The target is a type II toxin-antitoxin system Phd/YefM family antitoxin from Mobiluncus.

Target sequence: MNFYTARELRNTPKELWKDLEDDGMAVITKNGKPAALMFKVDGRTLEETAWAVRQVRFNETLRKMRVRAESMGFMTDEEIEAEIAAAREEMHDAA

Starting minibinder: PSEKVKKYMPKFKELVQKYIENPREGQEELNKFLQKIFEEGKENEEVGRFLAKAQAVVEAVLKLA

Predicted starting complex, target first:
């Protein structure tokens, strides 16, 4: 996987586009840290690639929320399971 | 429950139902809602408790899918 600084992206774009075409991905760095990820796409793969990335981001959102709730003592796994069961009964009865 | 939780609960239920019916249409809106609640829950304990309940419900829905 090839890494480019923001300056290299601005000054040597042809090399970036060539590597993106050849490898399918490229990383943009700022101050030596990953800042963006670029994917090679076309009209056929654009929507499915975007959907896959959104799925990963959604699952990561859920993981972050669970970790914070547990670390702050909001709910244990057992309490969460109890709330799920209660919520399912509530949605069934309200319907 | 606070005024915020009273508003958030019906909205959350609506977004979950939309997601169940059509994940591709509903996921982005549901995710944005959860991110908003996540930030508010940092400083509001009642919103934080709502968030934990909401997160558990969504995970249960994903398990069934």

Every structure here, and every verdict on binding, is computed rather than measured.

What is your verdict on the binder substitutions R24→H and R49→H: a help, a hindrance, or neither for predicted binding? Neither, really, so the starting design stays. In helix 2, H24 loses arginine's salt bridge to target E48 but still rests against W51. In helix 3, position 49 touches target F74 either way. The retained aromatic contacts may be enough.

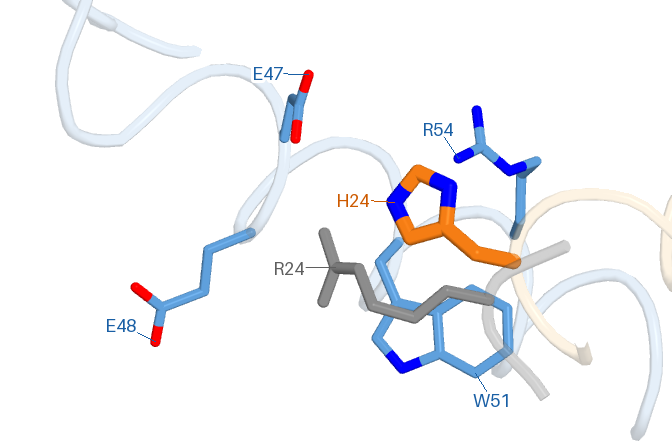
R24→H is shown with the old side chain in gray, the new one in orange, and target E47, E48, W51 and R54 in blue. Dashes in these pictures mark polar contacts in a single prediction; the discussion ignores those that don't recur across predictions.

With L30→P, is the binder predicted to become less sticky toward the target? Yes, less sticky, and leucine stays. L30 lies against target F58, whereas the proline variant cannot be placed reliably. Proline lacks a backbone amide hydrogen, so it probably distorts helix 2 as well as removing a hydrophobic contact.

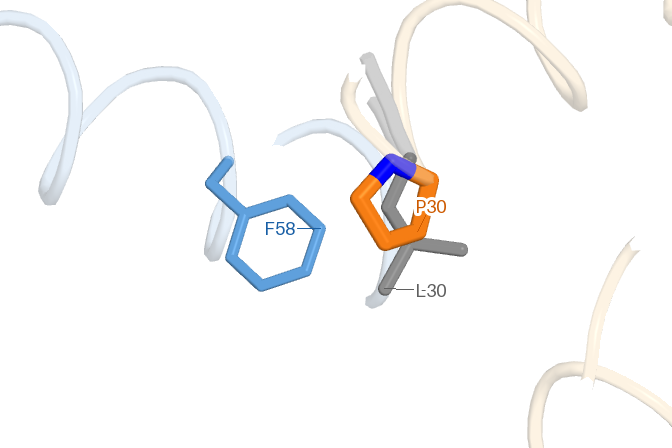
L30→P is shown beside target F58, with the variant laid onto the earlier design's pose.

Would V57→R leave the binder holding the target any differently? Yes, far more strongly in the prediction, making this the best design so far. In helix 3, valine only grazes target A87. Arginine lies along target A86 and A87 and forms salt bridges with E83 and E90. Its long reach and polar tip seem well suited to glutamates two helical turns apart.

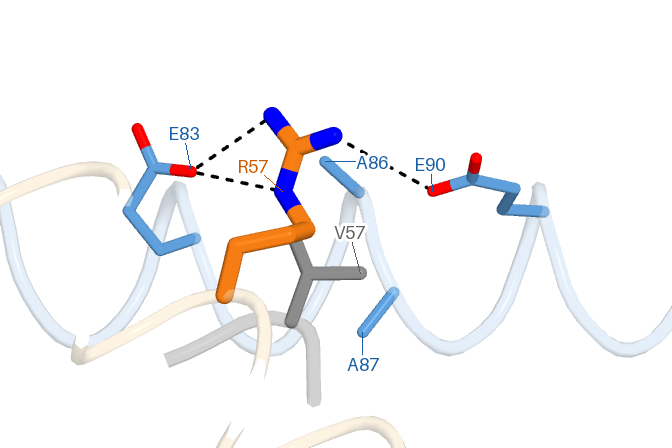
V57→R is shown with target E83, A86, A87 and E90.

Do Q27→W and K53→R give better predicted affinity than the best design so far? No, poorer affinity, and both are dropped. In helix 2, Q27 touches target W51 and F58 and hydrogen bonds to the backbone of R54. Tryptophan touches W51 and R54 but loses F58 and that bond. Binder R53 keeps target M75 and adds a salt bridge to E83, while binder K13 gains one to target E90. A poorly fitting tryptophan may outweigh these gains, though this round cannot separate the substitutions.

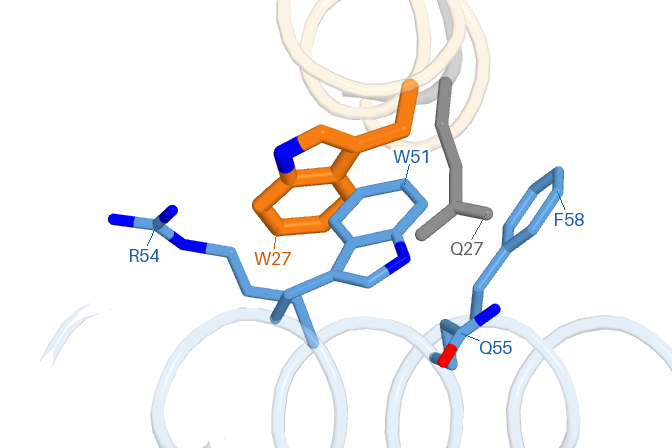
Q27→W is shown with target W51, R54, Q55 and F58.

Do L30→Q and N31→D weaken predicted binding? Yes, severely, so neither is kept. Both original helix 2 residues lie against target F58, and the variant has no dependable binding arrangement. Burying a polar amide and a negative charge against that ring is probably costly, but either substitution could be responsible.

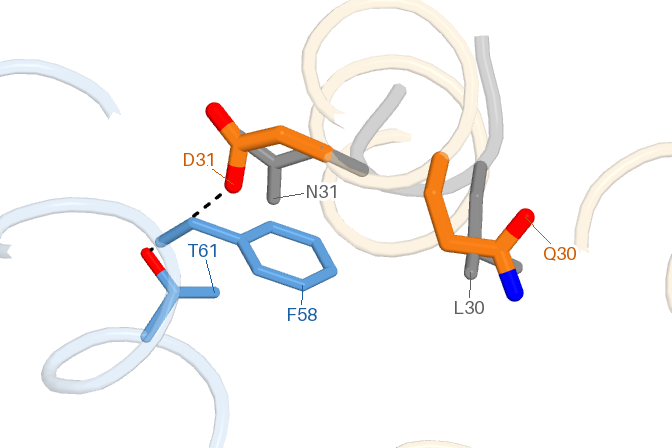
L30→Q and N31→D are shown with target F58 and T61.

How does predicted binding shift, if at all, with E21→K and Q27→I? It shifts upward, and both are carried forward. In helix 1, E21 has no stable partner, while lysine reaches target A94. I27 gives up the backbone hydrogen bond but nestles among target W51, R54, Q55 and F58. Binder V61 loses target M91. A compact hydrophobic residue may fit position 27 better than glutamine or bulky tryptophan, although K21 could also contribute.

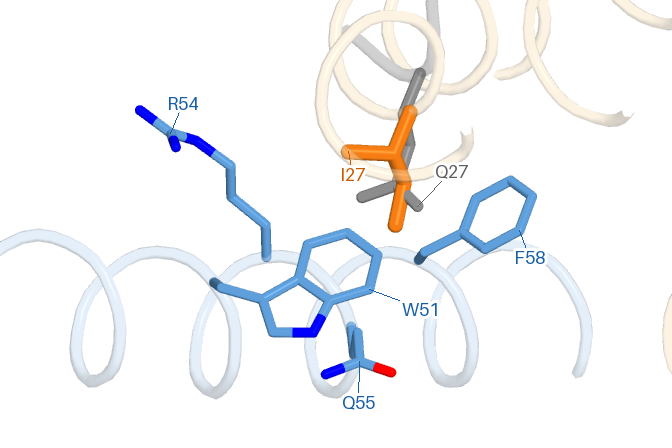
Q27→I is shown with target W51, R54, Q55 and F58.

Is I20→M a help, a hindrance, or neither? A hindrance to predicted binding, so isoleucine stays. From helix 1, I20 touches target E90 and M91, and methionine keeps only M91. Binder K53 also loses target M75 and E83, and binder R57 loses target A86. The branched isoleucine may help seat this whole region in a way flexible methionine does not.

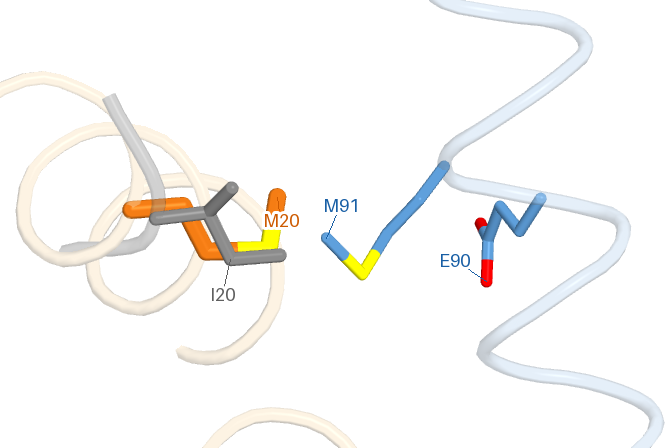
I20→M is shown with target E90 and M91.

With R24→L, does the modelled binder become less sticky? Yes, less sticky, and arginine is retained. Leucine still touches target W51 but cannot pair with E48, and binder V61 regains target M91. The missing salt bridge may matter, yet histidine loses it too in the first round without evident cost. Perhaps a flat side chain suits W51 better than leucine does.

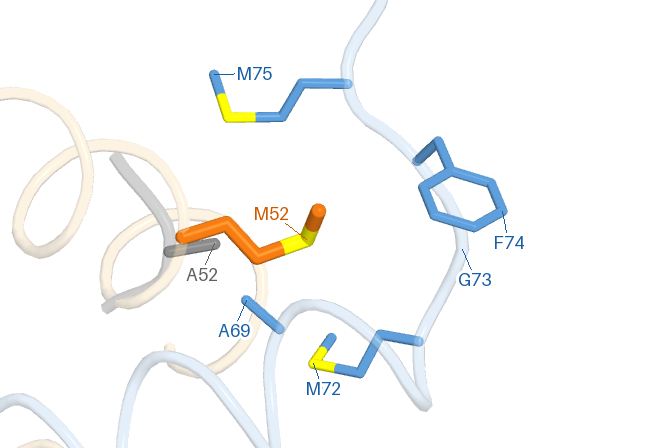
R24→L is shown with target E48 and W51.

Would an A52→M variant bind any differently from the best design so far? No, essentially no differently by prediction, so alanine stays. In helix 3, A52 touches target F74 and M75. Methionine keeps M75 and trades F74 for A69 and M72. Binder V16 and A56 gain target E90 and M75 respectively, but binder E45 and R49 lose target F74, and binder K53 loses M75. The larger side chain seems to redistribute contacts without improving the fit.

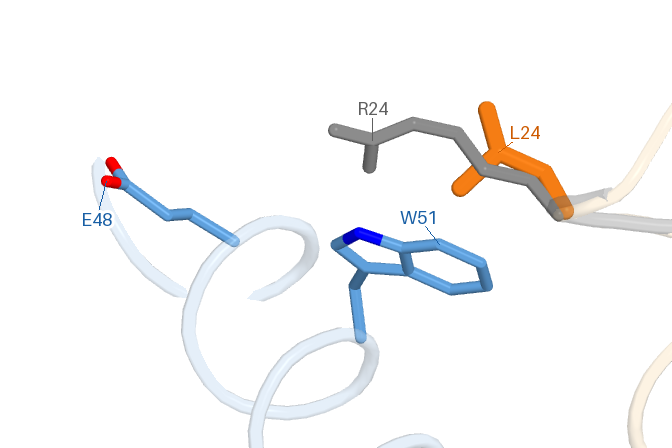
A52→M is shown with target A69, M72, G73, F74 and M75.

Do E28→D and E59→D give better predicted affinity? No, about equal affinity, and neither is adopted. Both acids shorten by one carbon yet keep their salt bridges, position 28 to target R54 and position 59 to target R66. D59 loses contact with target L62, while a backbone hydrogen bond appears between binder R24 and target R54. The target's flexible arginines can apparently accommodate either length.

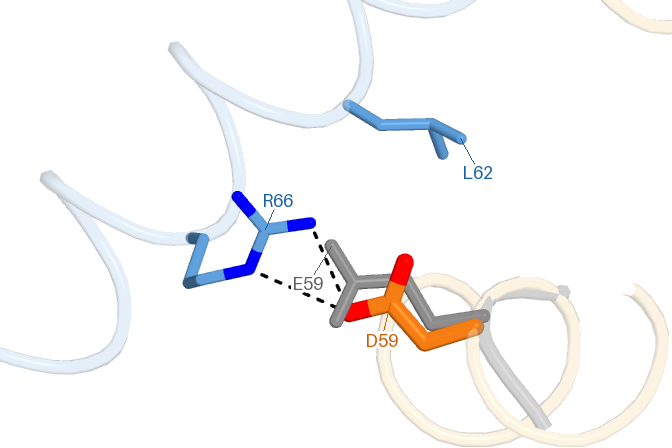
E59→D is shown with target L62 and R66.

Does E59→D alone weaken binding? No, predicted binding looks unaffected, and glutamate stays. Again the salt bridge to target R66 survives and the L62 contact goes. This suggests that the L62 contact is dispensable, and that the previous round hides no large opposing effects.

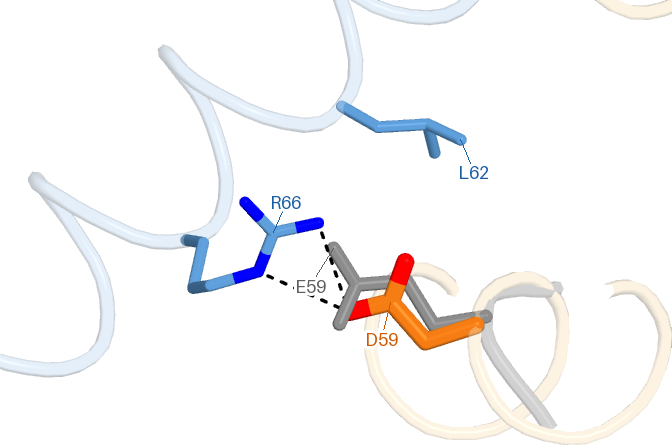
E59→D on its own is shown with target L62 and R66.

Can you tell how predicted binding shifts, if at all, with K42→E? It doesn't shift, so lysine remains. In helix 2, K42 puts a positive charge near target R68, and glutamate turns that encounter into a salt bridge. The contacts alone do not explain the lack of benefit, though water may screen these charges.

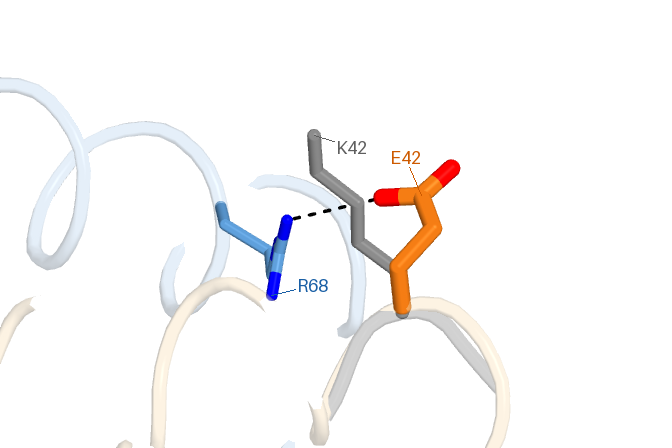
K42→E is shown with target R68.

What is your verdict on N31→Y with L51→Y: help, hindrance, or neither? A large hindrance to predicted binding, and both are discarded. N31 touches target F58 and hydrogen bonds to T61, while L51, in helix 3, meets target M65. With the tyrosines, no trustworthy placement emerges. One or both rings may be too large for the space against the target helix.

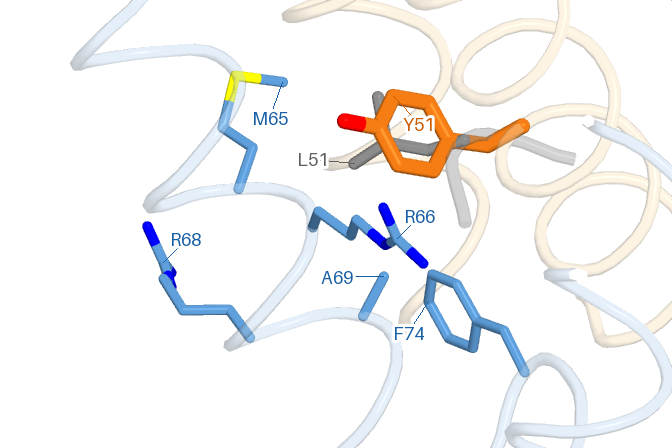
L51→Y is shown with target M65, R66, R68, A69 and F74.

With L51→A and L62→I, does the binder become less sticky? No, it is predicted to become stickier, and this is now the best design so far. A51 only brushes target M65, but binder I37 now meets that methionine. Near the end of helix 3, I62 keeps leucine's contact with target F58. Less bulk at 51 may let the helices settle differently, or isoleucine may fit F58 better. Neither substitution is tested alone.

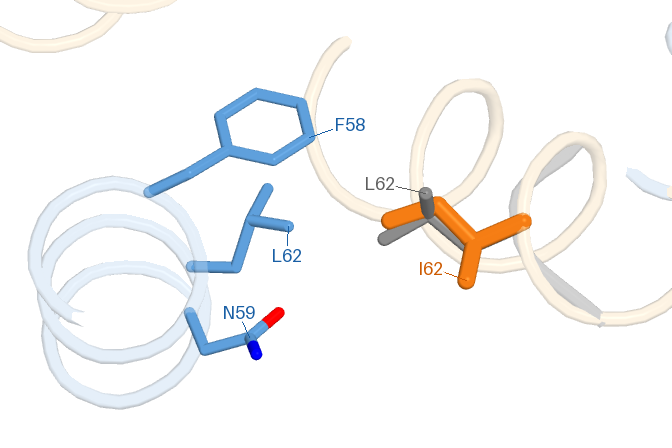
L62→I is shown with target F58, N59 and L62.

Would F38→Y leave the binder gripping any differently? No, computed binding is essentially the same, and phenylalanine stays. Either ring reaches from helix 2 to target K64, M65 and R68. A backbone hydrogen bond to R68 passes from binder position 38 to G41, and binder L64 loses target M91. The preserved ring contacts probably explain why the added hydroxyl is tolerated.

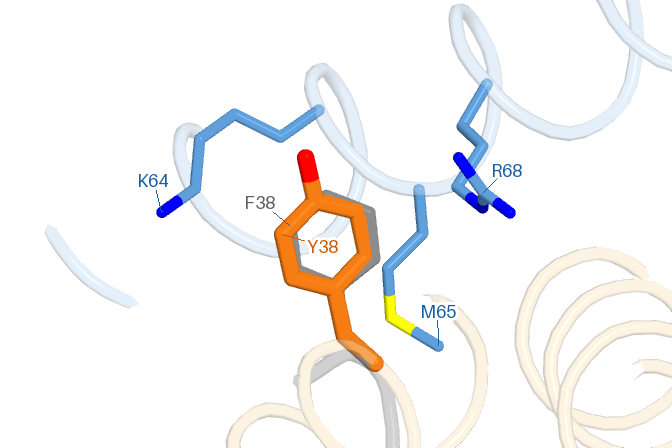
F38→Y is shown with target K64, M65 and R68.

Does A56→G give better predicted affinity than the best design so far? No, about equal affinity, so alanine is kept. Its methyl group in helix 3 touches target E83, which glycine hardly reaches, and binder F38 loses its backbone hydrogen bond to target R68. Neither contact appears decisive.

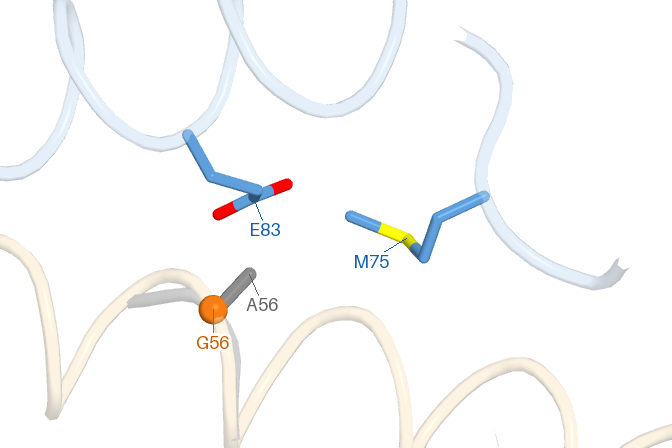
A56→G is shown with target M75 and E83.

Does K42→Q weaken binding? No, modelled binding looks unaffected, and lysine stays. In this design both lysine and glutamine merely skim target R68. Together with the glutamate round, this suggests that charge at position 42 matters little.

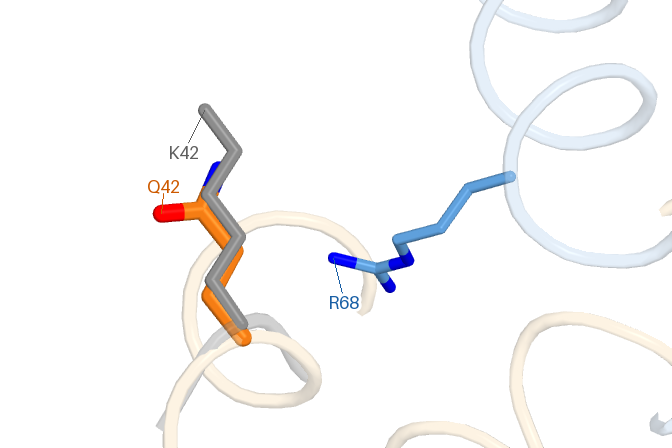
K42→Q is shown with target R68.

How does predicted binding shift, if at all, with R24→F and R57→N? It doesn't shift appreciably, and both arginines stay. F24 keeps target W51 without the E48 salt bridge. N57 replaces the salt bridges to target E83 and E90 with hydrogen bonds, and rests on E83 instead of A86 and A87. Binder F38 loses its backbone hydrogen bond to target R68. Engaging both glutamates may matter more than carrying a charge, although the two substitutions could offset each other.

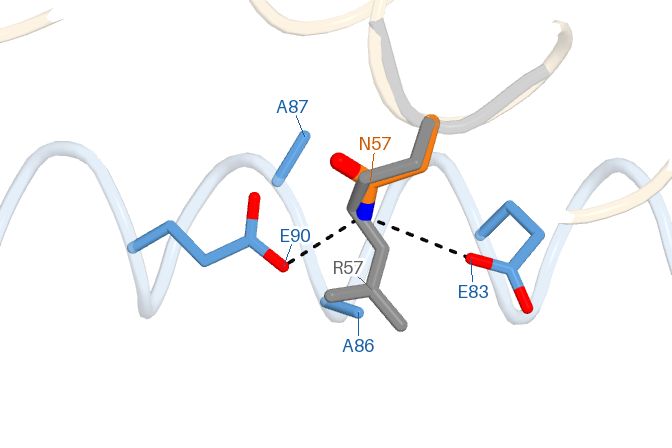
R57→N is shown with target E83, A86, A87 and E90.

The best design overall carries E21→K, Q27→I, L51→A, V57→R and L62→I. It is predicted to bind far better than the starting design, with a confidently modelled interface.

Its sequence: PSEKVKKYMPKFKELVQKYIKNPREGIEELNKFLQKIFEEGKENEEVGRFAAKAQARVEAVIKLA

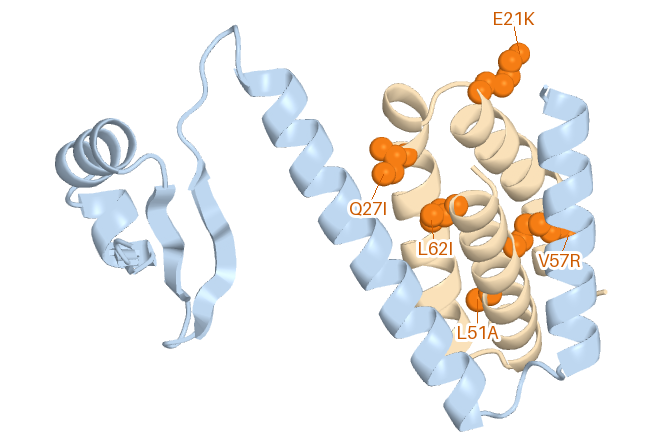
The whole final complex is shown with the target in pale blue, the binder in pale orange, and side chains that differ from the start as orange spheres.

What, then, does this target want from a binder? The predictions favor a snug, mostly hydrophobic surround for target F58, supplied by binder Y19, I27, L30, L34, V58 and I62, with N31 alongside hydrogen bonding to target T61. They favor covering target M65 with binder L34, I37 and an aromatic ring at 38, while position 51 can be small. Along the target helix that carries E83 and E90, they favor isoleucine at binder position 20 and, most clearly, a side chain at 57 that engages both glutamates, with arginine the best supported choice. At binder position 24, arginine serves both target E48 and W51. Aromatic replacements pass in paired substitutions, whereas leucine fares worse.

The predictions are largely indifferent to charge at binder position 42 and acid length at 28 and 59, so an extra salt bridge is no guarantee of improvement. They argue against proline at 30 and methionine at 20, and against the pairings of tryptophan at 27 with arginine at 53, glutamine at 30 with aspartate at 31, and tyrosines at 31 and 51.